Binder variants against Mycoplasma pneumoniae holo-[acyl-carrier-protein] synthase

Target synthase sequence: MILGIGIDLVEIKRFEQLARQTDNCFAKRLLTSTEYAHYAKLRKDSEKSSFLAVHWSLKEAIYKAVNHIKPLFSQLEITKKNQRYNCQIDPKIELLLSVSYSSNNITAICLAQQTPWKN

Starting binder sequence: GPEEREDAFQLLLLAFMAFVDEGGGELAEKIVDGLEEDPDGELMNEAIDEAEEAFADNPRAQSALETMRELAPDHRDDFLDFARAVLERR

Backbone model:
Amino acid sequence: MILGIGIDLVEIKRFEQLARQTDNCFAKRLLTSTEYAHYAKLRKDSEKSSFLAVHWSLKEAIYKAVNHIKPLFSQLEITKKNQRYNCQIDPKIELLLSVSYSSNNITAICLAQQTPWKN
Amino acid sequence: GPEEREDAFQLLLLAFMAFVDEGGGELAEKIVDGLEEDPDGELMNEAIDEAEEAFADNPRAQSALETMRELAPDHRDDFLDFARAVLERR
Repeated sequence: MILGIGIDLVEIKRFEQLARQTDNCFAKRLLTSTEYAHYAKLRKDSEKSSFLAVHWSLKEAIYKAVNHIKPLFSQLEITKKNQRYNCQIDPKIELLLSVSYSSNNITAICLAQQTPWKN
Repeated sequence: GPEEREDAFQLLLLAFMAFVDEGGGELAEKIVDGLEEDPDGELMNEAIDEAEEAFADNPRAQSALETMRELAPDHRDDFLDFARAVLERR
């Protein structure tokens, strides 16, 4: 059963100044501690901006898809295995995530459904 | 509680980004300037009133403006830091 769908479109350039914050205030509020550890090792400004944009767009899409839960972004851990983004918020909810890029933008989509098979 | 305050700040950030996405950048700057000049939010609310008229046919912008009106003063310093960074684009 489909529980919700969320989509988000963001301009990557919007995150350039946020990525340059010396205290990383936005990144710390957006990212889990595991994600932030990865982010903090990035060296290029363009990689930092894209990292924030991808995580913001994915987490906003998730938020829209499961709005009744109202998840905190800093508690939503996005993982990437075999070029697939994954996030788990509840064992009874499956999140299907996809990201697409154009030259300056990122589009993220989340389909939330009941975990198939036994639920 | 601490989680409730973090939830409110997250909603405020989402609202600001939505308003800018809808083309509200110039009026977003007036809103931020107003809150910086007047911590009680009266100047911010005047700028929000102007933005509500300018975006009258835009429900997403209307929802975002109402959220900023309700939440921005309580999170003033952190919101100003975030909003200035987004608007500067340097």

All structures and binding effects here come from computation, not experiment.

The first candidate changes binder arginine 5 to tyrosine and leucine 13 to methionine. In helix 1, Arg5 has no steady partner and Leu13 only grazes target Trp56. Predicted binding is greatly improved, and this becomes the parent sequence. Tyr5 just brushes target Arg29, while Met13 rests against target Phe26 and Trp56. Flexible methionine may fit this aromatic surface better, though neither replacement is tested alone.

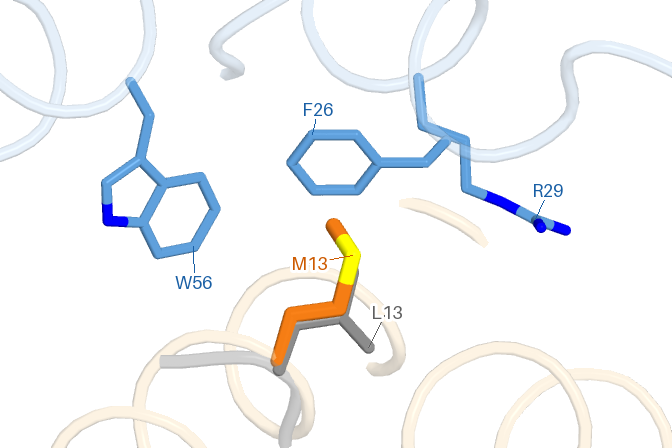
Binder leucine 13 (gray) to methionine (orange), with target Phe26, Arg29 and Trp56 in blue. Throughout, dashed lines are the polar contacts of just the one model drawn; the text follows the consensus of the predictions, so the two can differ.

Next comes aspartate 21 to phenylalanine, where the helix 1 aspartate forms a salt bridge with target Arg14. The replacement is expected to hurt. The ring reaches target Leu9, but binder Met17 and Val86 stop packing against Arg14. A hydrophobic contact probably cannot make up for the charge pair.

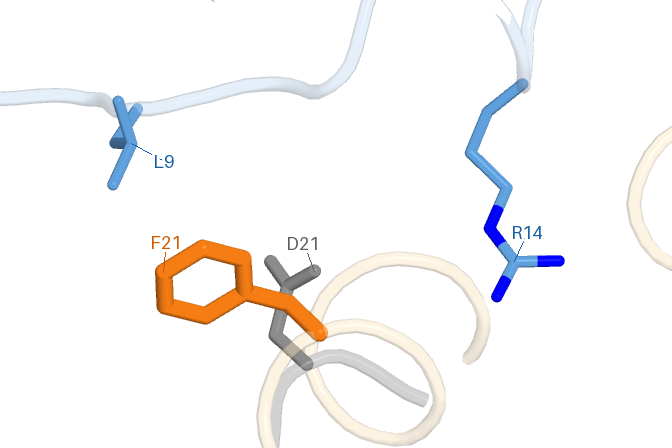
Binder aspartate 21 to phenylalanine, with target Leu9 and Arg14.

Glutamine 10 to isoleucine is paired with phenylalanine 82 to aspartate. Binder Gln10, in helix 1, hydrogen-bonds to the backbone of target Pro71 and Phe73 and lies against Leu72 and Phe73. Binder Phe82, in helix 4, contacts target Leu18 and Phe26. This candidate falls far behind in the prediction and cannot be placed reliably. Isoleucine lacks the hydrogen-bonding amide and aspartate brings charge to a hydrophobic patch, so either could be responsible.

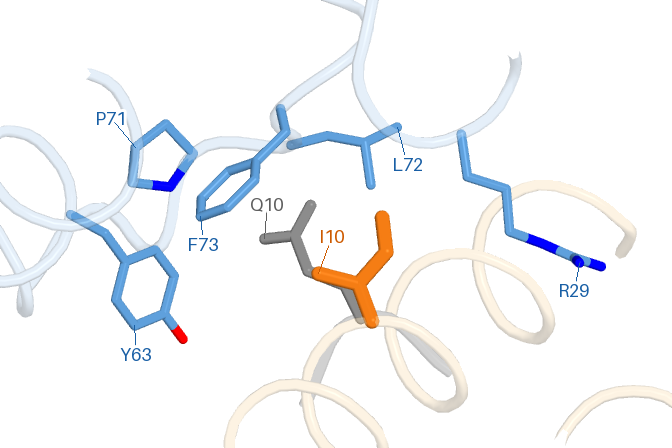
Binder glutamine 10 to isoleucine, laid onto the parent's pose, with target Pro71, Leu72 and Phe73.

Phenylalanine 9 to tryptophan enlarges a helix 1 ring that leans on target Arg29. It is predicted to weaken binding sharply. Trp9 touches target Phe26 as well as Arg29, but binder Leu14 loses target Phe73 and binder Val86 loses target Leu18. The extra bulk may shift how both helices sit.

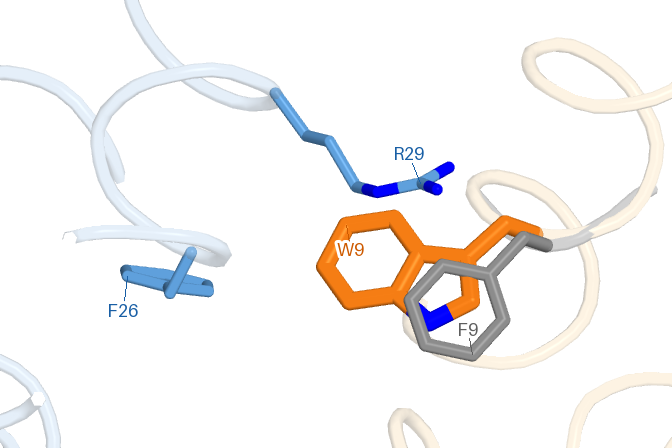
Binder phenylalanine 9 to tryptophan, with target Phe26 and Arg29.

Another candidate combines glutamine 10 to isoleucine with arginine 89 to tyrosine. Binder Gln10 bonds to the target backbone, and Arg89, in helix 4, sits near the similarly charged target Arg14. Predicted binding is greatly reduced, with no dependable arrangement of the complex. Losing the glutamine's hydrogen bonds is a plausible cause, although the tyrosine may contribute.

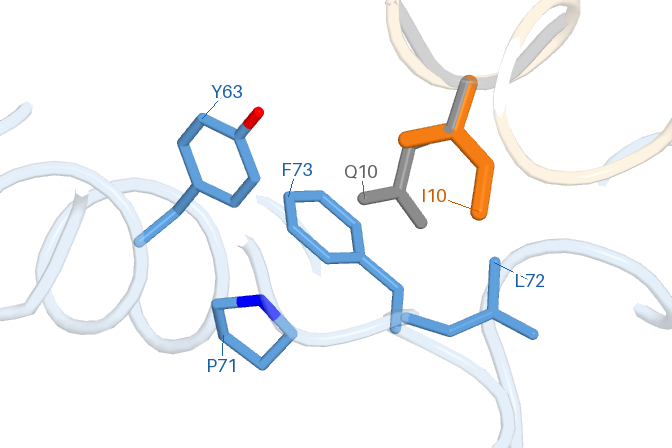
Binder glutamine 10 to isoleucine, overlaid on the parent's pose, with target Tyr63, Pro71, Leu72 and Phe73.

In helix 4, arginine 60 to leucine accompanies alanine 85 to glycine. Arg60 lies near the positive target Lys64, while Ala85 nestles against target Gln17 and Leu18. Together they are expected to reduce affinity severely, and the binder's position is uncertain. Glycine removes a packing methyl group and tends to destabilize helices, which may matter, but its effect cannot be separated from the leucine's.

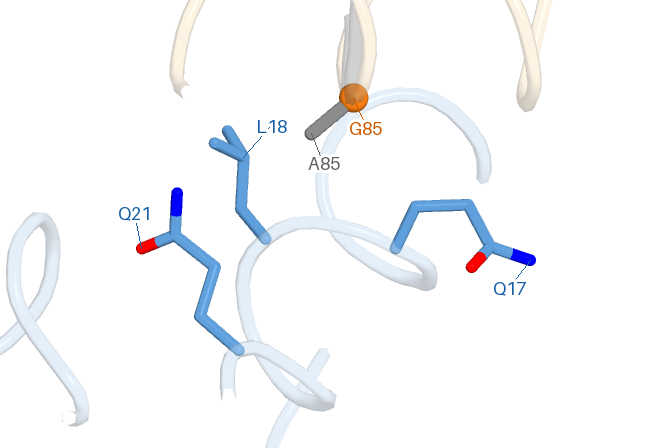
Binder alanine 85 to glycine, laid onto the parent's pose, with target Gln17, Leu18 and Gln21.

Methionine 13 to tryptophan comes with arginine 89 to asparagine. The methionine contacts target Phe26 and Trp56, and the arginine neighbors target Arg14. The pair comes out behind in the prediction. Trp13 adds a contact with target Arg29, and Asn89 meets target Lys13 and Gln17. However, binder Glu6 loses its salt bridge to target Arg29, and binder Val86 leaves target Leu18. The large ring may disturb its surroundings, though it is not isolated here.

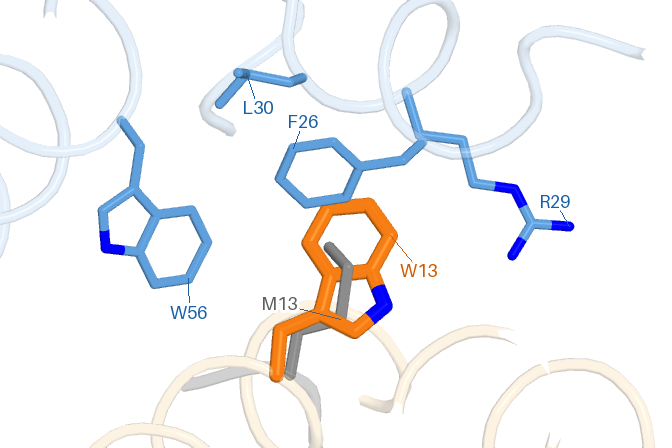
Binder methionine 13 to tryptophan, with target Phe26, Arg29, Leu30 and Trp56.

Glutamine 10 to tryptophan, on its own, replaces the side chain that bonds to the backbone of target Pro71 and Phe73. Predicted binding drops steeply, and no trustworthy placement emerges. The site appears to need a slim polar amide, which can both donate and accept hydrogen bonds.

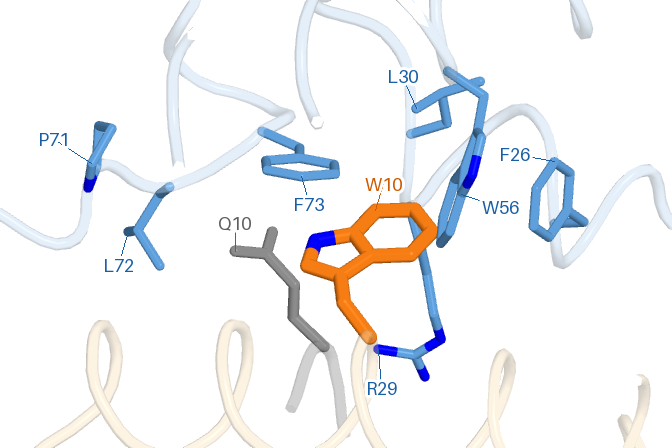
Binder glutamine 10 to tryptophan, with target residues including Pro71, Leu72 and Phe73.

The next candidate carries leucine 14 to glycine and arginine 89 to asparagine. Leu14, in helix 1, sits among target Trp56, Glu60, Tyr63 and Phe73, while binder Arg89 is near target Arg14. This is predicted to weaken binding. Gly14 scarcely reaches target Trp56 and Glu60, and Asn89 touches target Gln17. The vacated space probably costs more than is gained elsewhere, including a hydrogen bond from binder Asp7 to target Tyr63, although the asparagine's share is unknown.

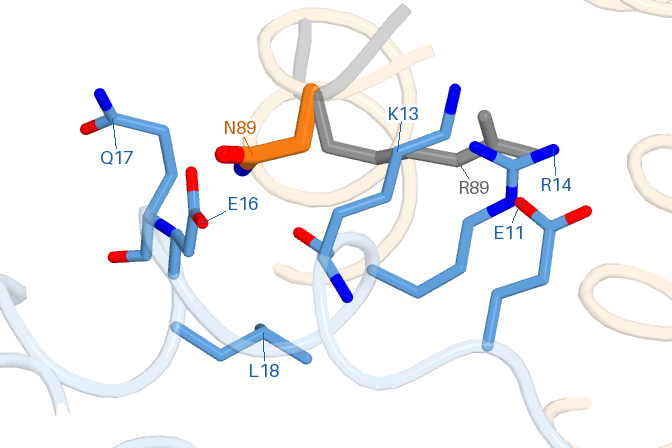
Binder arginine 89 to asparagine, with target residues including Lys13, Arg14 and Gln17.

Aspartate 81 to alanine removes a helix 4 negative charge close to target Asp23. Predicted binding is essentially unchanged, so the parent sequence stays. Ala81 makes only glancing contact with target Gln21. Any repulsion between the aspartates seems to cost little.

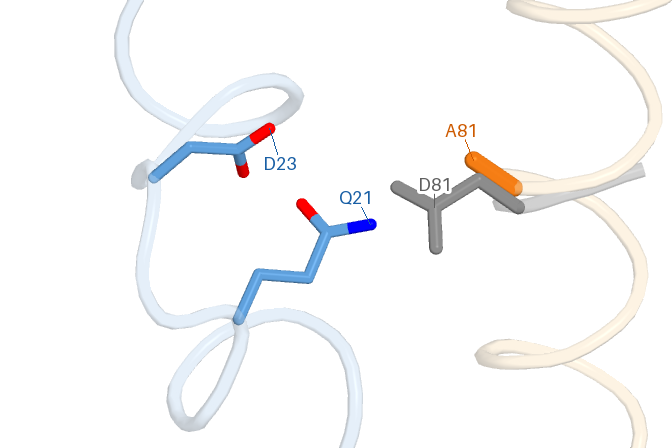
Binder aspartate 81 to alanine, with target Gln21 and Asp23.

Methionine 17 to phenylalanine alters a helix 1 residue lying against target Arg14, Phe15 and Trp56. The candidate comes out about level in the prediction and is not kept. Phe17 has the same partners, although binder Leu14 loses target Phe73 and binder Val86 loses target Arg14. This position appears to accept either hydrophobic shape.

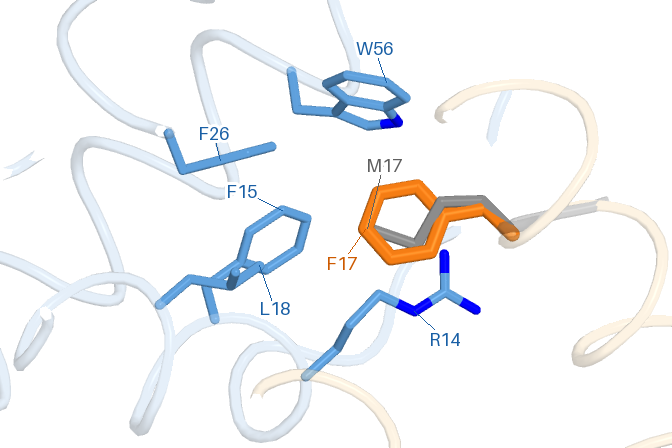
Binder methionine 17 to phenylalanine, with target residues including Arg14, Phe15 and Trp56.

Tyrosine 5 to phenylalanine is combined with aspartate 78 to tyrosine. Tyr5 skims target Arg29, while binder Asp78, in helix 4, rests against that arginine and forms a salt bridge with it. The pair is expected to reduce affinity. Phe5 remains marginal, and Tyr78 contacts target Cys25 and Arg29. The missing charge pair is the likelier cause, even though binder Arg60 gains a salt bridge with target Glu60.

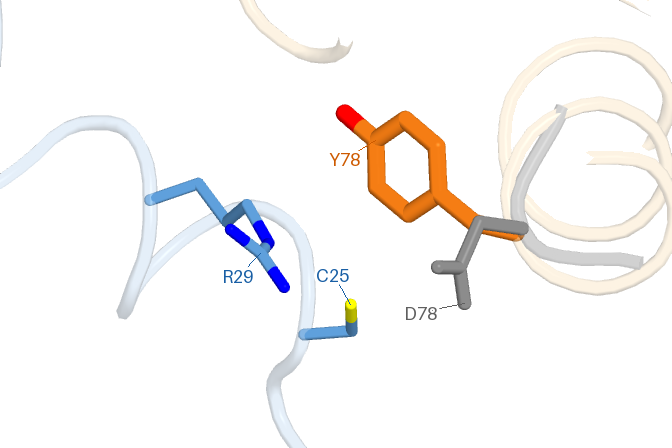
Binder aspartate 78 to tyrosine, with target Cys25 and Arg29.

Now consider glutamine 10 to phenylalanine with methionine 13 to tyrosine. The glutamine bonds to the target backbone, and the methionine touches target Phe26 and Trp56. Predicted binding is much weaker, and the complex is too uncertain to assign contacts. Lost hydrogen bonds, crowding by the new rings, or both could explain it.

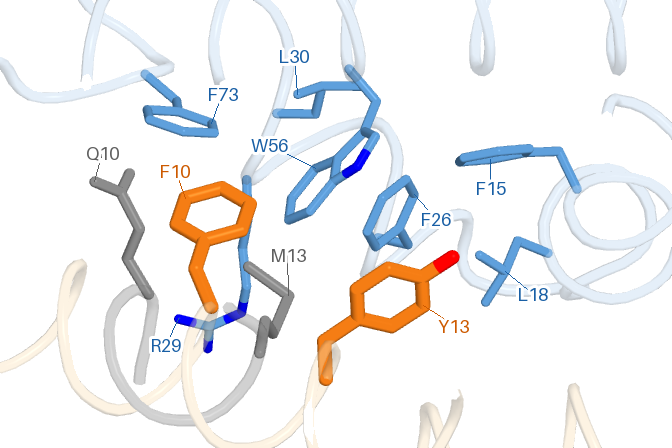
Binder glutamine 10 to phenylalanine and methionine 13 to tyrosine, with target residues including Phe26, Trp56 and Phe73.

Leucine 14 to tryptophan puts a larger side chain where leucine meets target Trp56, Glu60, Tyr63 and Phe73. It is expected to hurt badly. The binder finds no well-defined position, plausibly because this pocket has room for leucine but not for a rigid double ring.

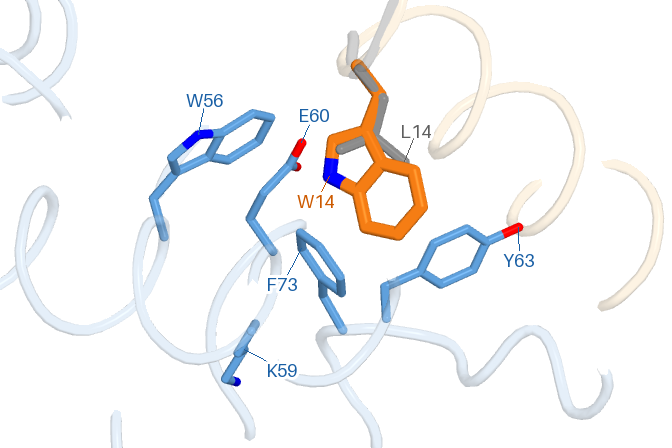
Binder leucine 14 to tryptophan, with target Trp56, Lys59, Glu60, Tyr63 and Phe73.

Methionine 13 to phenylalanine is joined by aspartate 81 to glutamate. Met13 lies against target Phe26 and Trp56, and binder Asp81 is near target Asp23. The prediction puts this candidate far behind. Glu81 hydrogen-bonds to target Gln21 but stays near Asp23. Binder Phe13 reaches target Arg29, which again loses its salt bridge with binder Glu6. The resemblance to tryptophan at this position suggests that rings disturb that pairing, though both candidates carry a second replacement.

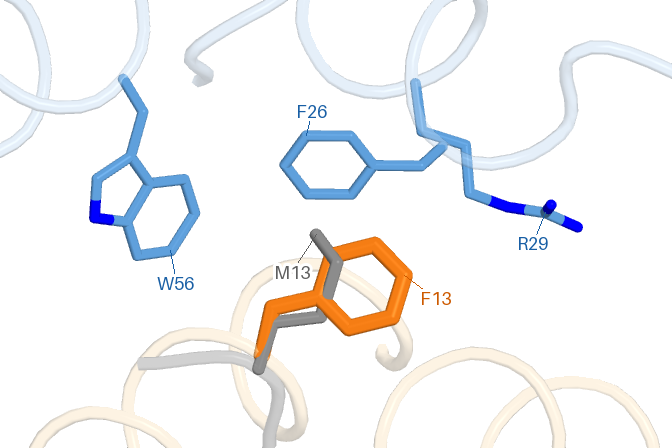
Binder methionine 13 to phenylalanine, with target Phe26, Arg29 and Trp56.

Arginine 89 to serine shortens the helix 4 side chain beside target Arg14. Predicted binding is improved, and this becomes the parent sequence. Ser89 touches target Arg14 and hydrogen-bonds to the backbone of Arg14 and Gln17. The gain probably reflects these bonds together with relief of charge repulsion. Asparagine and tyrosine also remove the charge, but their accompanying replacements may mask any benefit.

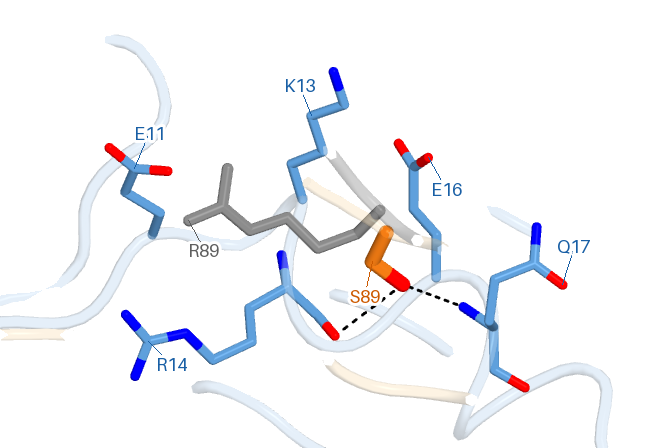
Binder arginine 89 to serine, with target residues including Lys13, Arg14 and Gln17.

On this parent sequence, glutamate 6 to tryptophan is paired with arginine 90 to tyrosine. Glu6, in helix 1, forms a salt bridge with target Arg29, while the binder's terminal Arg90 hardly contacts target Lys13. The candidate is predicted to weaken binding greatly and is set aside. Trp6 lies against target Arg29, and Tyr90 hydrogen-bonds to target Arg14. The lost salt bridge is a likely reason, though the two effects are not separated.

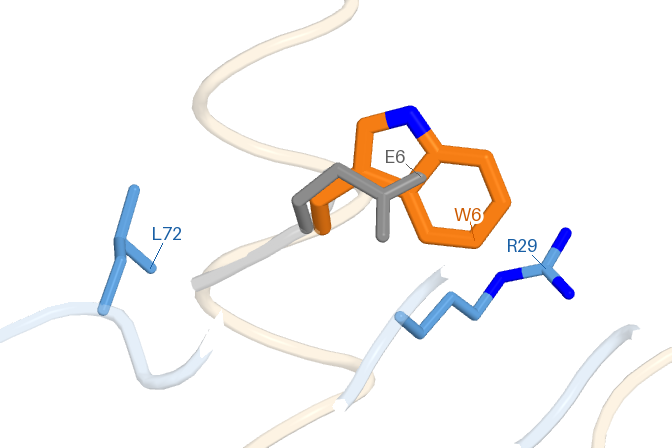
Binder glutamate 6 to tryptophan, with target Arg29 and Leu72.

The best design overall carries arginine 5 to tyrosine, leucine 13 to methionine and arginine 89 to serine. It is predicted to bind far better than the start, with a confidently modelled interface.

Final binder sequence: GPEEYEDAFQLLMLAFMAFVDEGGGELAEKIVDGLEEDPDGELMNEAIDEAEEAFADNPRAQSALETMRELAPDHRDDFLDFARAVLESR

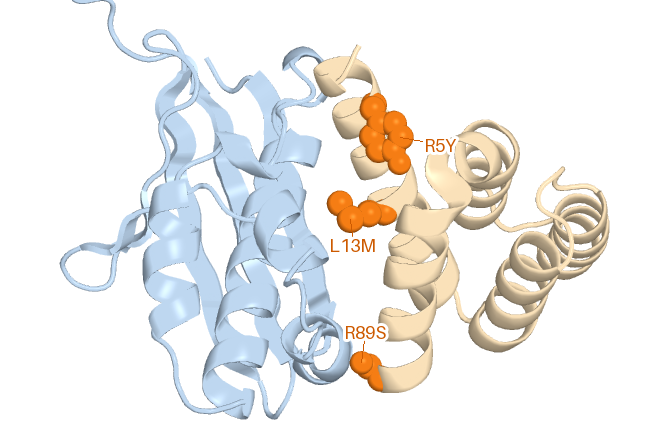
The final complex, with the target pale blue, the binder pale orange and side chains that differ from the start as orange spheres.

The predictions favor a binder that presents closely fitted side chains from helices 1 and 4. On helix 1, they favor glutamine at 10 to hydrogen-bond with the target backbone, leucine at 14 to fill the pocket by target Trp56, and phenylalanine over tryptophan at 9. Methionine appears best suited to 13, while 17 accepts methionine or phenylalanine. On helix 4, Phe82, Ala85 and Val86 cover target Leu18, though their individual contributions are untested, and small, polar serine is preferred to arginine at 89.

The predictions also favor keeping acidic partners for the target's arginines: binder Glu6 and Asp78 for target Arg29, and binder Asp21 for target Arg14. They argue against trading these charge pairs or the Gln10 amide for hydrophobic bulk, and against tryptophan at 9 or 14. Less certainly, because the evidence comes from paired replacements, they disfavor rings at 13, charge at 82 and glycine at packing positions.